# Mutational analysis of an antibody Fv designed against RatA

The target is the bacterial ribosome association toxin RatA.

Target sequence: MPFVKETVYINAPPEKVYDVIADVENFWRFSNLIKSITASGAATYHWIVNVYGIELEWEAKVVENIKPTRFAWESISGVENSGAYILESTKDGTNVIFSMEYHLPNLILEKLAQVVTGGFMEKVASEILANVKKELEVS

Starting Fv, numbered sequentially along each chain: VH: EVQLQESGPSLVKPSQTLSLTCSVTGDSITSVTWNWIRKFPGNKLEYMGYIYSKDHARYNPSLESRISITRDTSKNQYYLQLNSVTTEDTATYFCARIKSPPSLDYWGQGTTLTVSS VL: QAVVTQESALTTSPGETVTLTCRSSTGAIGDDNNANWVQEKPDHLFTGLIGGTSDRFPGVPARFSGSLIGDKAALTITGAQTEDEAIYFCALFVGIDLVFGGGTKLTVL

Structure prediction before any mutation:
């Protein structure tokens, strides 16, 4: 099962970091690959992502929502994925640990291999975390 | 139909604080992002910053020491405050919406500010 | 910091096809820049035309189309009309930042 894990340090309180991360419908701000995120039920969100013309679509349910330390989800239809954000408080900020497991059908993997290089998921995750950091850090 | 309308002074003296209001109808300011953009004489556009969920605001680094963007969800309004203005802040100021996928779709009519003694 | 460059001025005639371009100093423009095109008419009337490189906003005439051409974003007006005389701005999303081009003054004679 493919897996990605990325970390970032954010110079902001964990409560503020959590509020940004847990605001699922506004998370599109942190990746230009996200076409839409729409609430579709109780703690359930419909995701549409486009990777260079390849559309990925799924429904995810929030299964842990423990402010300010843990936010976790599981897919319930479409592209199979599950993961978590774990926030660890420090003296002056927050360590953010993102992890996700995912499964792409072979047809989708073959299409993606024609347009992306190895390490793509790690790059996307790292860029999302960097954008969240940039959003939250004030001068 | 979404409509944005800027209001505020047309003339401010150097060193004073500019304060502008954007009134929004046809959409809630609790969703998507709500932005301030200004156009200088000579047709240069500058993105100033935005506000969104949980009153989180982010600013253009060039303005960060002087700018504040806030909102009042009960009035469906958001605000621009720019401190210590100079004649170089003379511009037309616009509010604008950005929604997912990043789409700069609705603009206000703009309000022209002159900074002069 | 990214610099977004557009033609300063272009002239066309009614019925002609004209293409405006947008270039980034940081490299080739891709779909991840979510290029937007905005029209300004007299008295500061700003109207969004296109987002996500090629997605026309509701109510925008079909003669406006957006695309990527080589390393640039492009706005094409197929069958230009006299009311299309305006200034056209390109806006690129670079991460979470929005950067405007200098605008292209389109004259329709």
């Amino acid at each position: 099962m493919p897996f990605v894990k990325e970390t970032v340090y954010i110079n902001a309180p964990p409560e503020k970091v959590y509020d940004v991360i847990a605001d699922v419908e506004n998370f599109w701000r942190f990746s230009n690959l996200i076409k839409s995120i729409t609430a579709s039920g109780a703690a359930t969100y419909h995701w549409i992502v486009n990777v260079y013309g390849i559309e990925l679509e799924w429904e995810a349910k929030v299964v842990e929502n423990i402010k300010p330390t843990r936010f976790a989800w599981e897919s319930i239809s479409g592209v199979e994925n599950s993961g978590a954000y774990i926030l660890e408080s420090t003296k002056d900020g927050t360590n953010v640990i993102f992890s996700m497991e995912y499964h792409l059908p072979n047809l989708i993997l073959e299409k993606l291999a024609q347009v992306v290089t190895g390490g793509f998921m790690e790059k996307v995750a790292s860029e999302i975390l960097a954008n969240v950091k940039k959003e939250l850090e004030v001068s | 139909e979404v409509q944005l309308q800027e209001s505020g002074p047309s003339l401010v003296k150097p060193s004073q604080t500019l304060s502008l209001t954007c009134s929004v109808t046809g959409d809630s300011i609790t969703s998507v992002t709500w932005n301030w953009i200004r156009k200088f004489p000579g047709n240069k556009l500058e993105y100033m910053g935005y506000i969104y969920s949980k009153d989180h605001a982010r600013y253009n680094p060039s303005l960060e020491s002087r700018i504040s963007i806030t909102r009042d969800t009960s009035k469906n309004q958001y605000y621009l405050q720019l401190n210590s203005v100079t004649t170089e802040d003379t511009a037309t100021y616009f509010c604008a919406r950005i929604k997912s996928p990043p789409s700069l779709d609705y603009w206000g009519q703009g309000t022209t500010l002159t900074v002069s003694s | 910091q990214a610099v977004v460059t557009q033609e300063s001025a272009l002239t066309t005639s009614p019925g002609e096809t004209v293409t405006l371009t947008c270039r980034s100093s940081t490299g080739a423009i891709g779909d991840d820049n979510n290029a937007n095109w905005v029209q300004e008419k007299p008295d500061h009337l700003f109207t969004g035309l296109i987002g996500g490189t090629s997605d026309r906003f509701p109510g925008v005439p079909a003669r406006f189309s957006g695309s990527l051409i080589g390393d640039k974003a492009a706005l094409t007006i197929t069958g230009a009309q006299t009311e299309d005389e305006a200034i056209y701005f390109c806006a690129l999303f670079v991460g979470i930042d929005l950067v405007f081009g200098g605008g292209t003054k389109l004259t329709v004679l």

All structures and binding outcomes described here are computed predictions, not experimental measurements.

## Light-chain N34R

In the starting design, light-chain N34 in CDR-L1 only grazes target N32. The predicted effect of N34R on affinity is beneficial, and this variant becomes the current lead.

The arginine hydrogen-bonds to the backbone of target W28, S31 and I34 and rests against W28 and N32. Heavy-chain S100 also trades its hydrogen bond to the backbone of target K35 for one to I37. A long side chain rich in hydrogen-bond donors can reach carbonyls that asparagine cannot, which may contribute to the gain without being the only way to achieve it.

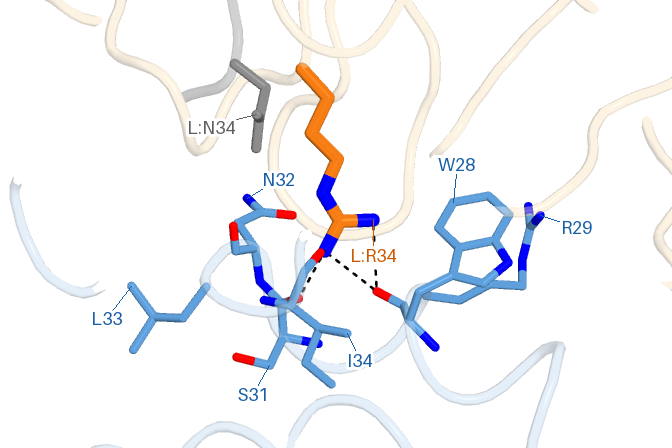
Light-chain N34R, with the old side chain in gray, the new one in orange, and target residues including W28, S31, N32 and I34 in blue. Each close-up shows one of several predicted models, with close polar atoms joined by dashes; a bond that most other predictions lack is treated as absent in the text.

## Light-chain R34L

Leucine replaces light-chain R34, which bonds to the backbone of target W28, S31 and I34. For R34L, the model expects binding to fall sharply, and the arginine is retained.

Leucine touches only target N32, and heavy-chain S100 shifts back from target I37 to K35. A plausible explanation is that leucine covers a polar stretch of the target with a side chain incapable of hydrogen bonding.

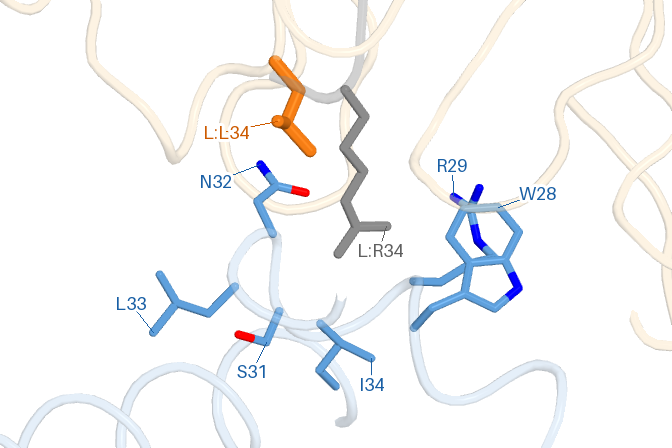
Light-chain R34L beside target W28, S31, N32 and I34.

## Light-chain R34T

The same light-chain arginine, with its backbone bonds and its contacts with target W28 and N32, is exchanged for the small, polar threonine. R34T can be regarded as roughly neutral for predicted binding, and the current lead stands.

Threonine makes only marginal contact with target N32. The Fv appears to shift: light-chain D31 meets target Y52 and heavy-chain T33 meets target W28, while CDR-H2 loses packing against target D19, V20 and D23. The new contacts may compensate, which suggests that the arginine's bonds are not indispensable.

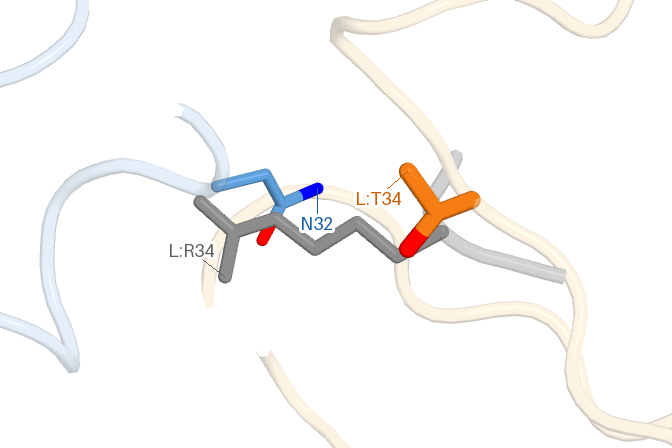
Light-chain R34T near target N32, with the previous binder superimposed on the new pose.

## Heavy-chain Y50Q

Heavy-chain Y50 in CDR-H2 hydrogen-bonds to target R29 and E135 and lies against R29. Y50Q leaves the modelled hold on the target about as it is in the current lead, and the mutation is not adopted.

Glutamine preserves only the bond to target R29. Nearby, heavy-chain T33 gains a bond to the same arginine, and the backbone of heavy-chain V32 gains one to target N26. These polar contacts may offset the loss of the ring and its bond to target E135.

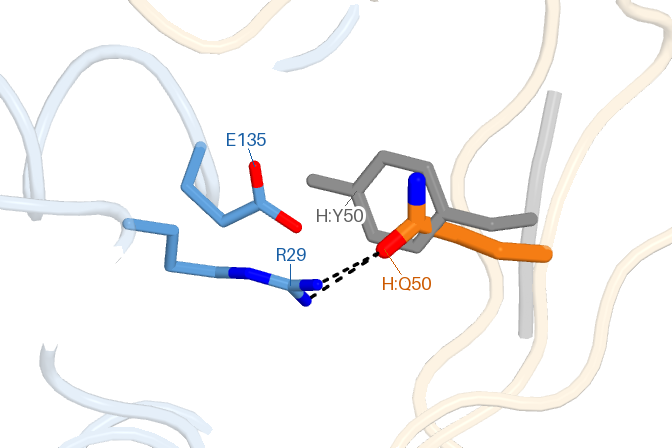
Heavy-chain Y50Q with target R29 and E135.

## Light-chain D97T

Light-chain D97 in CDR-L3 forms a salt bridge with target K134. The computed effect of D97T on affinity is strongly detrimental, so the aspartate stays.

Threonine finds no lasting partner on the target. Heavy-chain H56 also loses its hydrogen bond to target E135, and light-chain I96 separates from target N131, although its backbone gains a bond to target R29. The charge pair probably both attracts the target helix and helps to align the neighboring contacts.

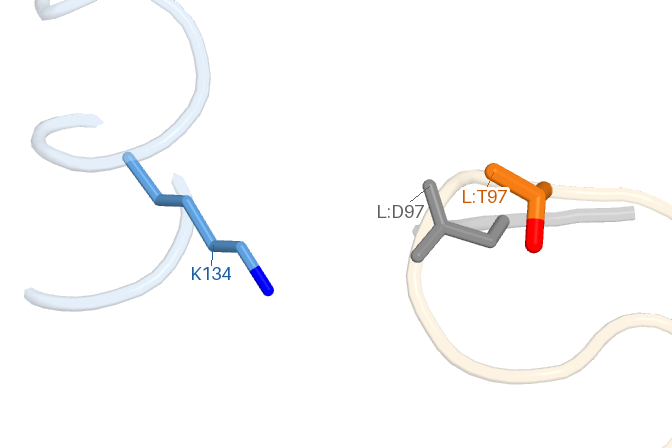
Light-chain D97T opposite target K134.

## Light-chain F93A

Light-chain F93 in CDR-L3 sits against target W28. For F93A, the model expects binding to drop steeply, and the variant is set aside.

No reliable binding arrangement is predicted, so the alanine's contacts cannot be described. Reducing a phenylalanine to a methyl side chain likely strips hydrophobic support from the large indole ring of target W28.

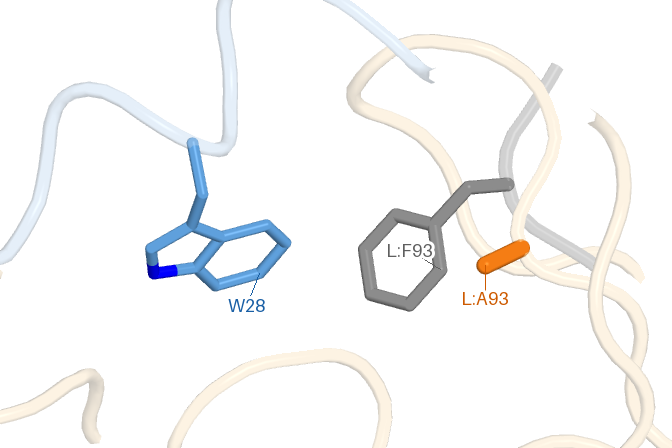
Light-chain F93A with target W28.

## Light-chain R34W

Bulky tryptophan takes the place of light-chain R34, the hydrogen-bond donor to the backbone of target W28, S31 and I34. R34W is best viewed as a near-neutral mutation for predicted binding, and the current lead keeps arginine.

Tryptophan lies against target I34 and K35, and heavy-chain T33 gains a bond to target R29. The broad ring may make up in packing what is lost in backbone bonds. Neither size nor polarity alone, however, explains why arginine, threonine and tryptophan all fare better than asparagine and leucine.

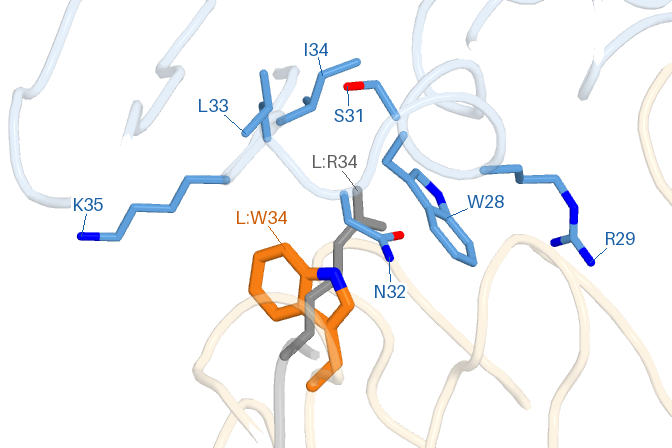
Light-chain R34W among target residues including W28, N32, I34 and K35.

## Heavy-chain R58I

Heavy-chain R58 in CDR-H2 forms a salt bridge with target E135 and contacts V138, but it also lies near the positive charge of target K134. R58I leaves the predicted grip on the target far looser than in the current lead and is not carried forward.

The variant cannot be placed on the target with confidence. By inference, the arginine's reach and its pairing with target E135 are worth more than relief from any repulsion by K134.

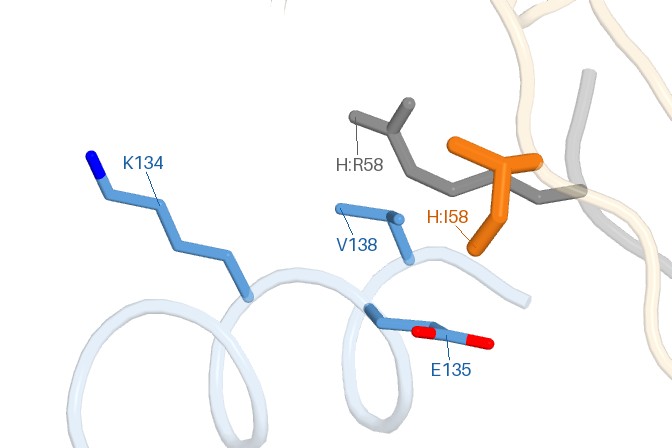
Heavy-chain R58I with target K134, E135 and V138.

## Light-chain D97N

Light-chain D97, the salt-bridge partner of target K134, becomes asparagine, which is similar in shape but uncharged. The expected effect of D97N on affinity is severely detrimental, and the current lead is unchanged.

Asparagine makes no persistent target contact, and heavy-chain Y50 and H56 lose their hydrogen bonds to target E135. Together with D97T, this points to the negative charge as the important feature of the position.

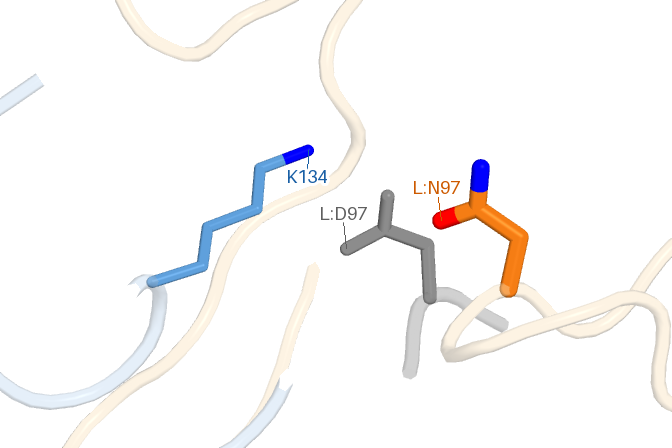
Light-chain D97N opposite target K134.

## Heavy-chain S53Y

Heavy-chain S53 in CDR-H2 hydrogen-bonds to target D23 and to the backbone of target D19. For S53Y, the model expects binding to weaken greatly, so serine is kept.

Tyrosine presses against both aspartates but bonds to neither. Serine's hydroxyl seems well placed for a close approach to this acidic helix, whereas tyrosine carries its hydroxyl much farther out and presents a ring instead.

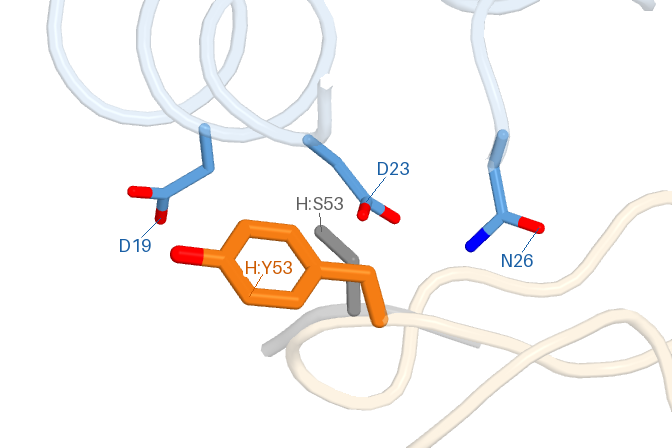
Heavy-chain S53Y beside target D19, D23 and N26.

## Heavy-chain P101S

Heavy-chain P101 in CDR-H3 rests on target S36. P101S can be regarded as an upgrade to predicted binding, and it joins light-chain N34R in the current lead.

Serine maintains the contact with target S36 and adds a hydrogen bond to the backbone of K35. Heavy-chain T33 and light-chain I96 both gain contacts with target R29. Replacing proline frees the backbone and supplies hydrogen-bond donors, so the loop may settle more easily against the target strand; the new bond need not be the cause.

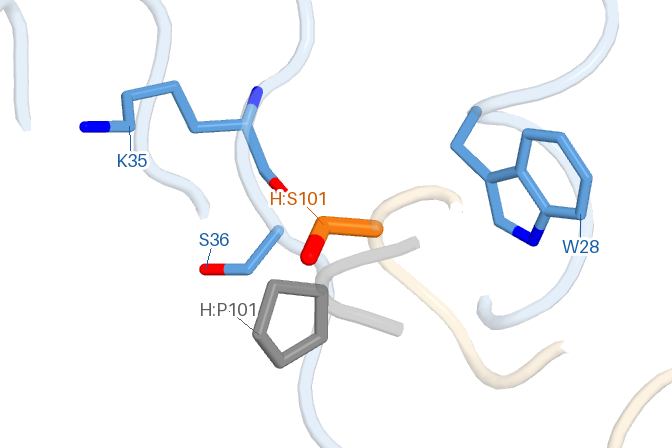
Heavy-chain P101S with target W28, K35 and S36.

## Heavy-chain V32A

Heavy-chain V32 in CDR-H1 has only a glancing contact with target N26. V32A leaves the modelled hold on the target tighter, and this variant becomes the current lead.

Alanine is just as marginal a partner for target N26. Elsewhere, light-chain R34 and the backbone of light-chain D32 gain hydrogen bonds to target N32, while heavy-chain S101 loses its bond to target K35. The local contacts do not explain the gain, though a smaller side chain might let the Fv seat differently.

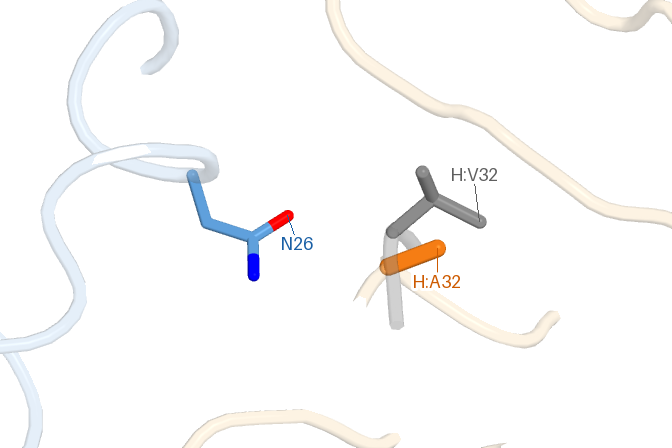
Heavy-chain V32A near target N26.

## Heavy-chain A32G

Heavy-chain A32, which scarcely reaches target N26, loses its methyl group. Essentially no effect of A32G on affinity is expected, and alanine remains in the current lead.

Glycine likewise only brushes target N26, and the other contacts are unchanged. The methyl group appears to contribute little, with either small residue suiting the position.

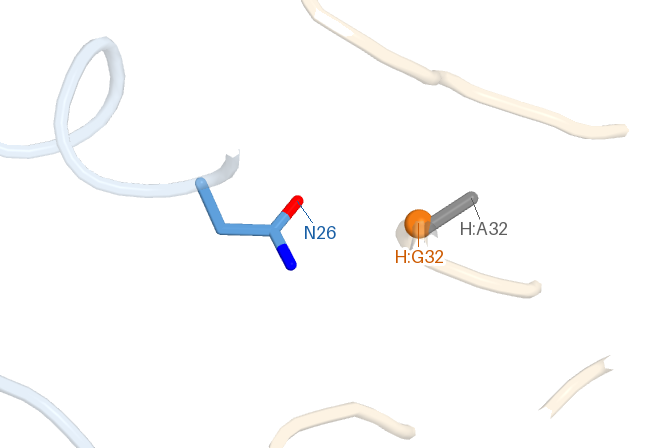
Heavy-chain A32G near target N26.

## Light-chain I96L

Light-chain I96 in CDR-L3 nestles among target R29, N131, K134 and E135. For I96L, the model expects binding to fall, and isoleucine is retained.

Leucine still touches target K134 and E135 but no longer reaches R29 or N131, and heavy-chain R58 loses its packing against target E135. Because leucine and isoleucine are isomers, shape is the likely cause: branching closer to the backbone seems to fill the space between the target helices better.

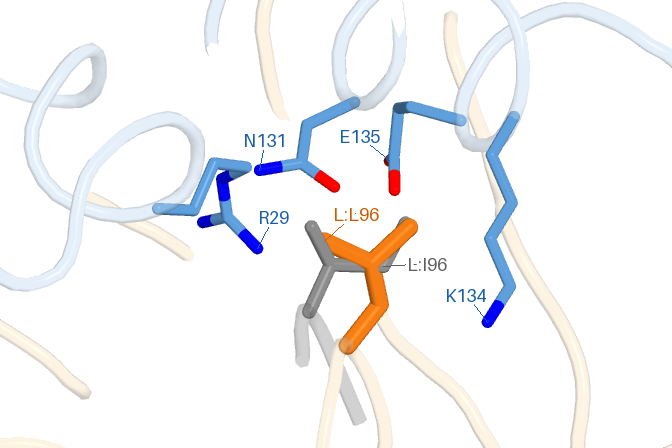
Light-chain I96L with target R29, N131, K134 and E135.

## Final design

The best design combines light-chain N34R with heavy-chain P101S and V32A. It is predicted to bind far better than the starting Fv, and its interface is modelled with confidence.

Final sequence: VH: EVQLQESGPSLVKPSQTLSLTCSVTGDSITSATWNWIRKFPGNKLEYMGYIYSKDHARYNPSLESRISITRDTSKNQYYLQLNSVTTEDTATYFCARIKSSPSLDYWGQGTTLTVSS VL: QAVVTQESALTTSPGETVTLTCRSSTGAIGDDNRANWVQEKPDHLFTGLIGGTSDRFPGVPARFSGSLIGDKAALTITGAQTEDEAIYFCALFVGIDLVFGGGTKLTVL

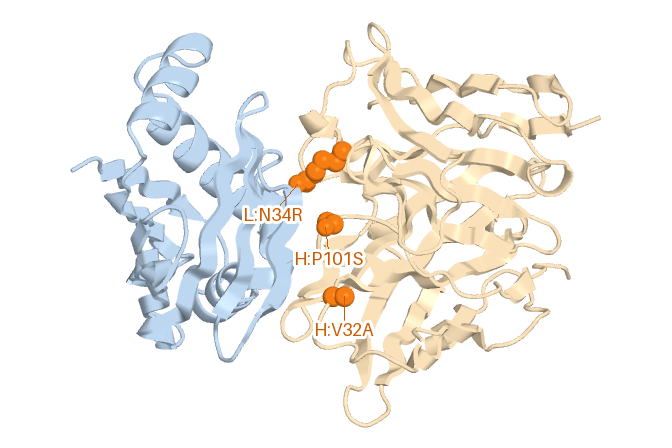
The final complex, with RatA in pale blue, the Fv in pale orange and the side chains that differ from the start as orange spheres.

## What RatA favors in a binder

The predictions favor complementary charges along the target helix bearing K134 and E135: an acidic residue at light-chain position 97 and arginine at heavy-chain position 58. They also favor an aromatic ring at light-chain position 93 against target W28, isoleucine at light-chain position 96 between the helices, and a small hydrogen-bond donor at heavy-chain position 53 facing target D19 and D23.

In the heavy-chain loops, serine is preferred to proline at position 101, and alanine or glycine to valine at position 32. Heavy-chain position 50 accepts tyrosine or glutamine, both of which bond to target R29. At light-chain position 34, arginine engages the target backbone around N32, while threonine and tryptophan do about as well through different contacts.

The predictions argue against neutralizing either salt bridge, truncating light-chain F93, putting a bulky ring at heavy-chain position 53, or using leucine at light-chain position 34 or 96.